# Designing a minibinder against a techylectin-5A-like protein

The target is a techylectin-5A-like protein from Neoheterodontei.

Target sequence: MDTGNGGWTIIQRRTSYSDFHKTWTEYKNGFGAVDGNYWLGNDNIATLTGLGNYTIRFDLYDQSNVHTYAVYSTFSITDESQKYRLTVSGYSGDAGDDFSSHSGMMFTTEDEDNDIAENTNCAKYYNGGWWFSNCHNANLNGEYGSTESGHGIMWYSVTGLTQSLSVTEMKIKRT

Starting binder sequence: DLLEQHKRFARVLRRVLGERFAGGDPAAAEEAHYRIRRQFARLPDEVLEDDAKIEAAIRRLLQ

Predicted structure:
């Protein structure tokens, strides 16, 4: 836990071109550099959010460096036996709420399909590991810089389908 | 339960959009899908547990 950032623990960051099209095991264990492009690891996130009630904050920067944010007063994921199932609620912020519609979804990666899309693995098609449904309104683990519909680092209310965020940060704090 | 609500909503949405955009504009169908899919979190359990109420809600959003 990093006490120098107001008690927030960074769980994800995107700042540049980076490969987030990773396997279940890589998303489980974490990857990247804590001071760069980064995923903490689903086991670590599950352990932390199992200790108590957590708030999650998203800081999003579009390609014009315009900042927006979203905060959810309740955030947790289950352990691996329940596929890191997401619980999230209590939206506030100015980014628009594109994450609540993912609540209840299991985590999906290219090699572990737990989404509700009948015809494809959303992670394989749209890139990245995420709590996909059919498929997503947000995917911060998408392809950096992509303009292909739905494939970028996406928060629908900010990016629409064909733009990609330039900087993201996901961080959690015990409430 | 929440997973069954997701599945029910997705099934009805696919059917309604398939009907609305049959032989039509696939880009418009894709945009409608994303715009409407995000509304799932704003619908009450009563609606999300009834196919006909889901359909009515989706059709209102398409207007």
């Amino acid at each position: 836990m990093d006490t120098g950032n107001g008690g927030w623990t960074i769980i994800q960051r995107r700042t540049s071109y980076s490969d987030f099209h990773k396997t279940w095991t890589e998303y489980k264990n974490g990857f990247g550099a804590v001071d760069g492009n980064y995923w903490l690891g689903n086991d670590n996130i599950a352990t932390l959010t199992g200790l108590g009630n957590y708030t999650i904050r998203f800081d999003l920067y579009d390609q014009s460096n315009v900042h927006t944010y979203a905060v959810y007063s309740t955030f947790s994921i289950t352990d691996e036996s329940q596929k890191y199932r997401l619980t999230v609620s209590g939206y506030s912020g100015d980014a628009g709420d594109d994450f609540s519609s993912h609540s209840g979804m299991m985590f999906t990666t290219e090699d572990e399909d737990n989404d509700i899309a009948e015809n494809t693995n959303c992670a394989k098609y749209y890139n990245g590991g995420w709590w996909f449904s059919n498929c997503h309104n947000a995917n911060l683990n998408g392809e950096y810089g992509s303009t292909e519909s739905g494939h970028g680092i996406m928060w629908y209310s900010v990016t629409g389908l064909t733009q990609s965020l330039s900087v993201t940060e996901m961080k959690i704090k015990r409430t | 339960d929440l997973l069954e609500q997701h599945k029910r909503f997705a099934r009805v949405l696919r059917r309604v959009l398939g009907e609305r955009f049959a032989g039509g504009d696939p880009a418009a169908a894709e945009e409608a899908h994303y715009r409407i899919r995000r509304q799932f979190a704003r619908l009450p359990d009563e609606v999300l547990e009834d196919d006909a109420k889901i359909e009515a809600a989706i059709r209102r959003l398409l207007q």

All structures and binding changes here are computed predictions, not measurements.

## The middle of helix 2

What does Y34E, in the binder's helix 2, do to the starting design? It is predicted to impair binding greatly. Y34 lies against target H136, M154, Y156 and L161, with hydrogen bonds from its side chain to Y126 and from its backbone to N137. With glutamate, the model finds no reliable placement for the binder. A charged carboxylate is probably a poor substitute for a ring in this largely aromatic and hydrophobic pocket. The starting design remains the running best.

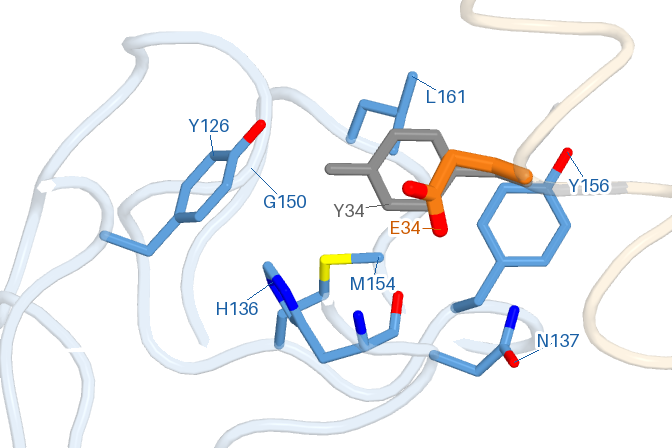
Y34E, laid onto the earlier design's pose near target Y126, H136, M154 and Y156, with the old side chain gray, the new one orange and target residues blue. Only one of the repeated predictions is pictured each time, with dashes for its possible hydrogen bonds; a bond that most other predictions lack is treated as absent in the text.

How does the starting design respond to R14M+Y34F? The pair is predicted to improve binding and becomes the running best. F34 keeps the tyrosine's neighbours and backbone bond, but rests against target Y126 instead of hydrogen bonding to it. Position 14, in helix 1, trades a faint contact with target E118 for one with N134, and binder E30 loses its packing with target L161. The hydroxyl appears dispensable, although neither mutation can take the credit alone.

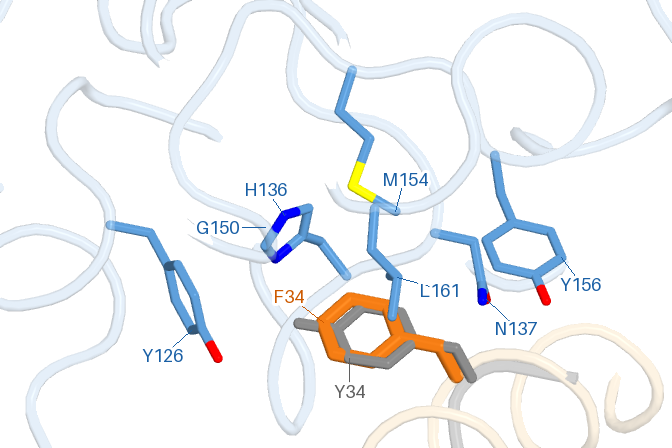
Y34F among target Y126, H136, N137, M154, Y156 and L161.

## Contacts on both helices

What happens with K7E+E31D, one mutation on each helix? The model predicts that they impair binding severely. In the running best, K7 leans on target I116 and E31 hydrogen bonds to target Y156, whereas the variant has no dependable bound structure. Reversing the charge at 7 could be responsible, as could shortening the acid's reach at 31. Neither mutation is kept.

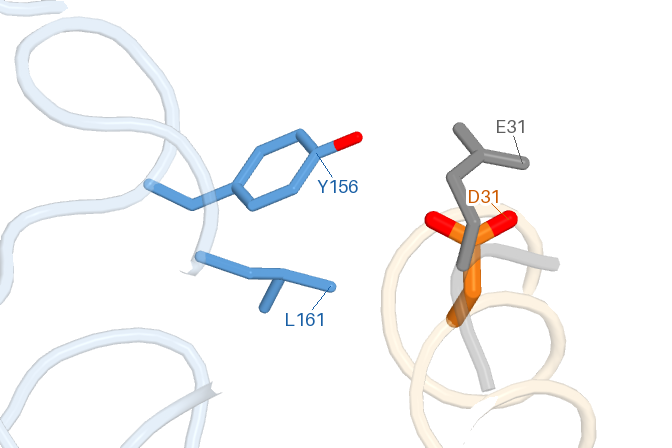
E31D beside target Y156 and L161.

How does F34Y+A41G, both in helix 2, compare with the running best? This step is predicted to impair binding greatly and is discarded. F34 fills the pocket and A41 sits against target S100 and S101, but the variant cannot be placed with confidence. Glycine removes the methyl group at 41 and tends to loosen a helix. That is a plausible cause, though the restored hydroxyl at 34 may contribute.

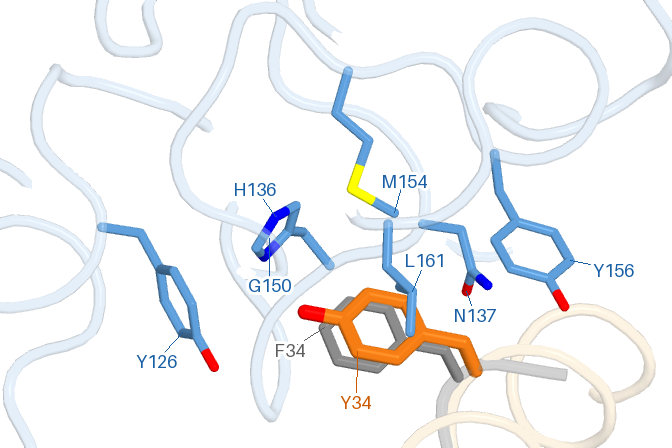
F34Y with target Y126, H136, M154, Y156 and L161.

And if the same tyrosine comes with a different partner, as F34Y+R35M? Binding is predicted to be impaired, so the running best stands. Y34 retains most of the pocket contacts, yet neither lies against target Y126 nor recovers its hydrogen bond there. M35 settles against target Y156, which R35 only grazes. The loss at Y126 may outweigh that gain, but the two effects cannot be separated.

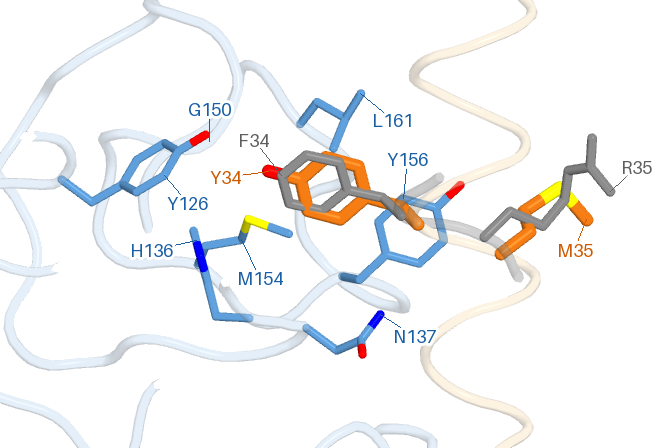
F34Y+R35M near target Y126, H136, M154, Y156 and L161.

What is the effect of K7V alone, in helix 1? It is predicted to impair binding sharply and is not retained. The lysine's contact with target I116 gives way to a complex too uncertain to interpret. Valine is hydrophobic, but it is also short, uncharged and less suited to helices. Together with the earlier K7E variant, this suggests that the position prefers lysine's long chain, its positive charge, or both.

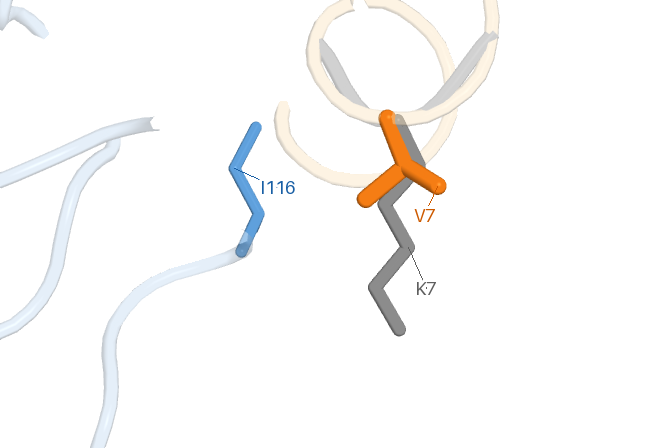
K7V, laid onto the earlier design's pose, beside target I116.

## Helix 2 along the target's loops

What follows from R37N, one turn beyond F34? The mutation is predicted to improve binding and joins R14M+Y34F in the running best. R37 hydrogen bonds to target S133 in the starting design, but by this step only brushes S101, S133, N134 and N137. Asparagine touches these just as lightly, along with C135 and H136, while binder H33 gains packing against target N134. A compact, neutral side chain may let the helix settle closer to this loop.

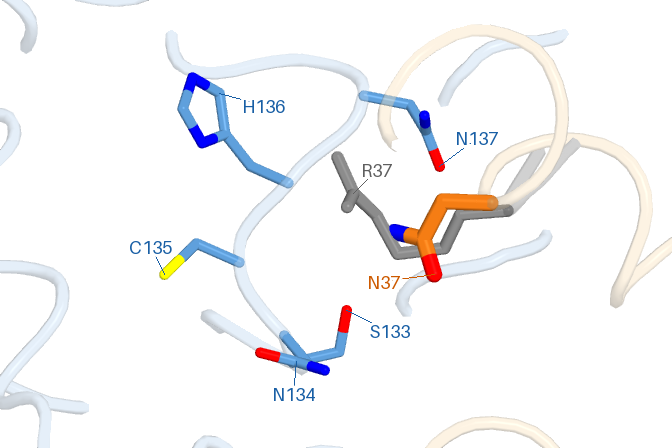
R37N beside the target loop from S133 to N137.

How does the neighbouring mutation R38G fare? It is predicted to impair binding and is set aside. R38 forms a salt bridge with target D98, hydrogen bonds to S157 and lies against N137 and Y156. Glycine keeps only the backbone hydrogen bond to N137. Binder N37 gains a bond to that same residue, but binder H6 loses its bond to the backbone of target S103. The cost could therefore arise on either helix.

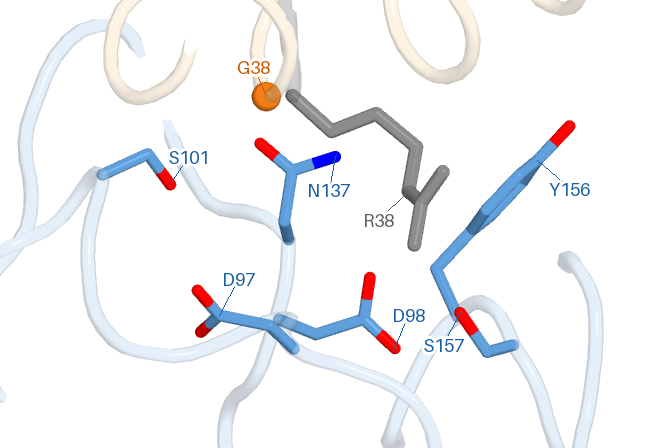
R38G with target D98, N137, Y156 and S157.

What about E30W+R42K, on either side of this stretch of helix 2? The prediction is that they impair binding greatly, and both are dropped. Beforehand, E30 hydrogen bonds to target S149 and R42 just reaches target D97. Afterwards, no trustworthy pose emerges. Replacing a polar contact with a bulky indole seems a likelier cause than exchanging one basic residue for another, but neither mutation is tested alone.

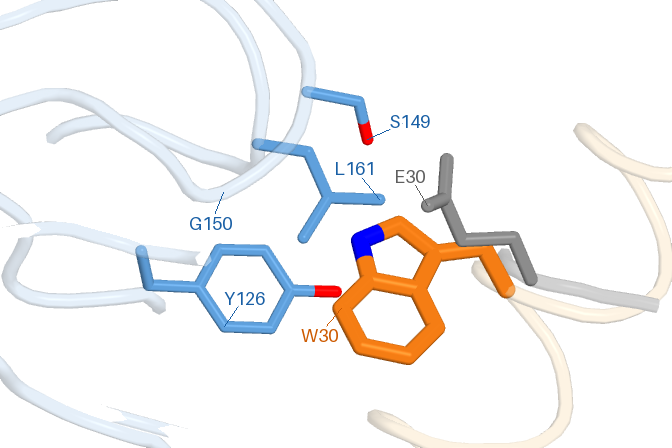
E30W near target Y126, S149, G150 and L161.

What does R38Q do to the running best? Predicted binding is essentially unchanged, and arginine stays. Glutamine replaces the salt bridge to target D98 with a hydrogen bond, keeps the contacts with S157 and Y156, and gives up those with N137. A neutral polar group appears to serve about as well here, so the positive charge seems unnecessary.

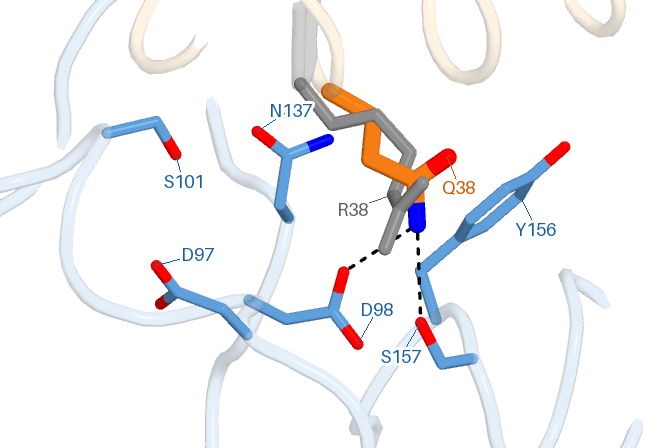
R38Q with target D98, N137, Y156 and S157.

## Helix 1 and the pocket around position 34

How does the binder respond to L2I+A29R, near the start of each helix? Together they are predicted to improve binding, and both enter the running best. L2 rests against target S103 and G104, while I2 in this model meets only G104. Position 29 makes no consistent target contact as either alanine or arginine. The contacts do not explain the gain, and either mutation could be responsible.

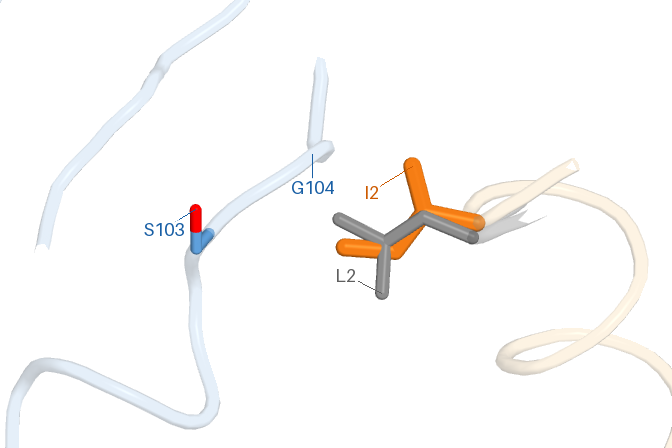
L2I beside target S103 and G104.

What happens when helix 1 receives H6Y? This mutation is predicted to impair binding greatly and is rejected. H6 lies against target M105 and I116 and hydrogen bonds to the backbone of S103. Tyrosine keeps the hydrophobic contacts but loses that bond, reaching instead to S133 and the backbone of N134.

Elsewhere, binder D1 gains a salt bridge with target R85, and binder L3 meets M105 and I116. Meanwhile, binder I2 leaves target G104 and binder A10 leaves target N134. The larger ring seems to shift helix 1, and the new contacts apparently do not compensate.

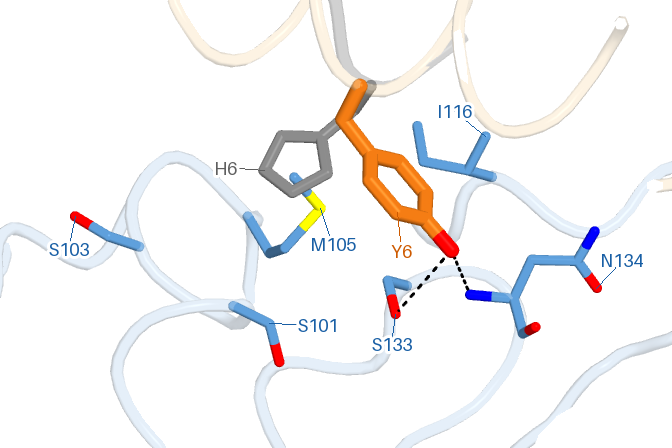
H6Y among target S103, M105, I116, S133 and N134.

Back on helix 2, what is the result of F34W? Tryptophan is predicted to impair binding, so phenylalanine remains. The indole keeps the ring's pocket neighbours and extends to target G150. However, the backbone hydrogen bond to target N137 disappears, as does the packing of binder H33 against target N134. The extra bulk may hold the helix away from that loop.

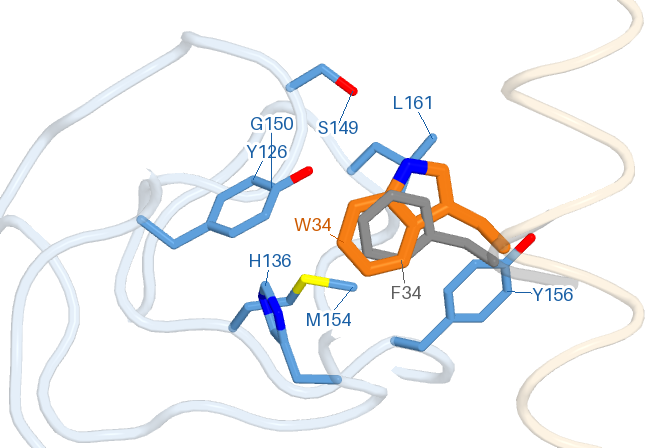
F34W among target Y126, H136, G150, M154, Y156 and L161.

And F34L at the same position? It is predicted to impair binding by a large margin, leaving the running best as it is. Leucine lies against target N137, M154, Y156 and L161 and preserves the backbone bond, but misses Y126 and H136. Binder E30, E31 and N37 pick up contacts, while A10 loses target N134 and A41 loses target S101. Hydrophobicity alone seems insufficient: this pocket probably needs a flat ring that reaches its aromatic residues.

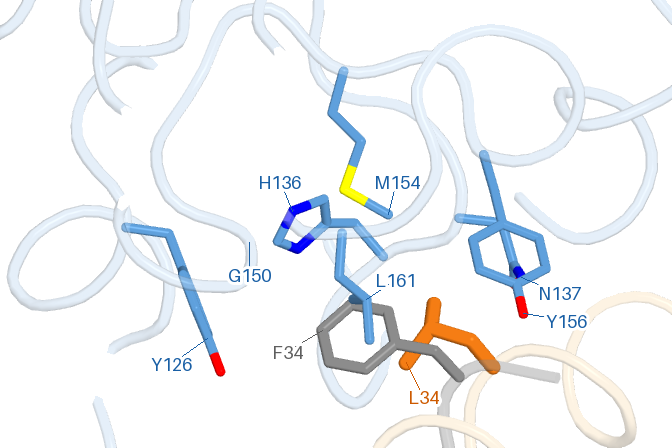
F34L among target Y126, H136, N137, M154, Y156 and L161.

## Position 38 and the S103 loop

What does R38G do now that the running best includes L2I+A29R? Here it is predicted to improve binding, and it is carried forward. As before, the side-chain contacts with target D98, N137, Y156 and S157 vanish, the backbone bond to N137 survives, and binder N37 gains its own bond to N137. This time, however, binder H6 keeps its bond to the backbone of target S103. That difference may explain the reversal, and it shows why a mutation has to be judged in the design that carries it.

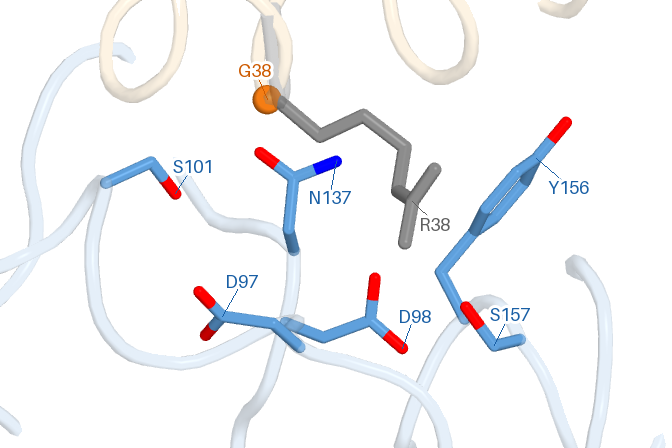
R38G with target D98, S101, N137, Y156 and S157.

How does I2Q+E31P, touching both helices, turn out? The pair is predicted to impair binding heavily and is not adopted. I2, which in the running best rests against target S103 and G104, becomes a glutamine that meets only S103. E31 by now merely skims target Y156 and L161, and proline nestles against L161. Binder H6 also switches its hydrogen bond from the backbone of target S103 to that of S101. That shift, helix distortion by proline, or both could account for the loss.

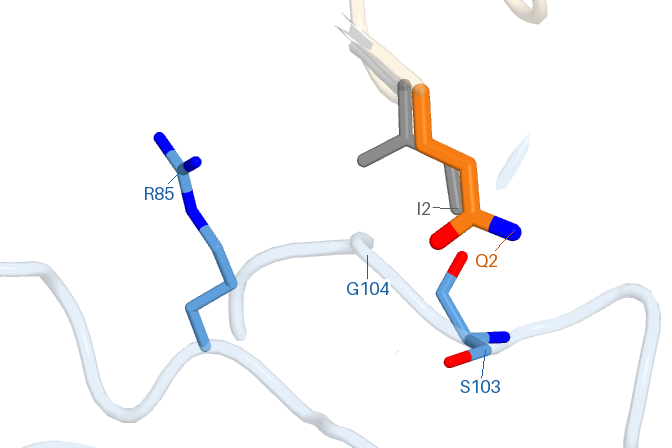
I2Q near target R85, S103 and G104.

What comes of H6R in helix 1? Arginine is predicted to impair binding greatly, so histidine stays. R6 still lies against target M105 and I116, but hydrogen bonds to S133 and the backbone of S101 in place of the S103 backbone. Tyrosine gives up the same bond, which suggests that histidine's size and geometry matter more than the chance to form other hydrogen bonds.

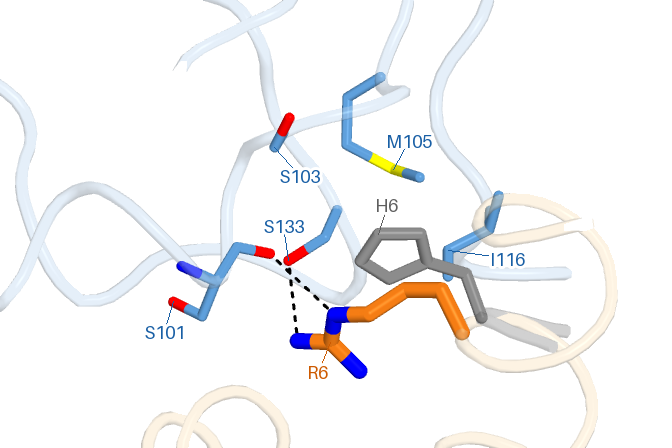
H6R among target S101, S103, M105, I116 and S133.

## What this target wants

The overall best design carries L2I+R14M+A29R+Y34F+R37N+R38G. It is predicted to bind far better than the starting design, with a confidently modelled interface.

Final binder sequence: DILEQHKRFARVLMRVLGERFAGGDPAAREEAHFRINGQFARLPDEVLEDDAKIEAAIRRLLQ

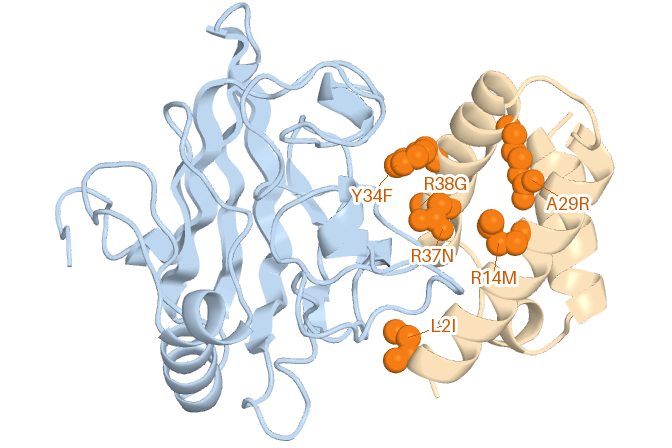
The whole final complex, with the target pale blue, the binder pale orange and side chains that differ from the start shown as orange spheres.

On helix 2, the predictions favor phenylalanine at 34, spanning target Y126, H136, M154, Y156 and L161. They favor a compact polar asparagine at 37, which bonds to target N137 once 38 is glycine. Position 38 depends on context: glutamine matches arginine, and glycine helps only in the design carrying L2I+A29R. Binder E30 and H33 supply hydrogen bonds to target S149 and the N134 backbone, while the small A41 fits against target S100 and S101.

On helix 1, the predictions favor histidine at 6, bonded to the backbone of target S103 and resting against M105 and I116, with lysine at 7 beside I116. The hydrophobic I2 covers target S103 and G104, and A10 meets target N134.

The predictions argue against glutamate, leucine or tryptophan at 34, tyrosine or arginine at 6, and valine at 7. Tryptophan at 30, proline at 31 and glycine at 41 also warrant caution, although each is tested only alongside another mutation. Overall, the model favors keeping the fit at positions 6 and 34 over adding contacts that disturb it.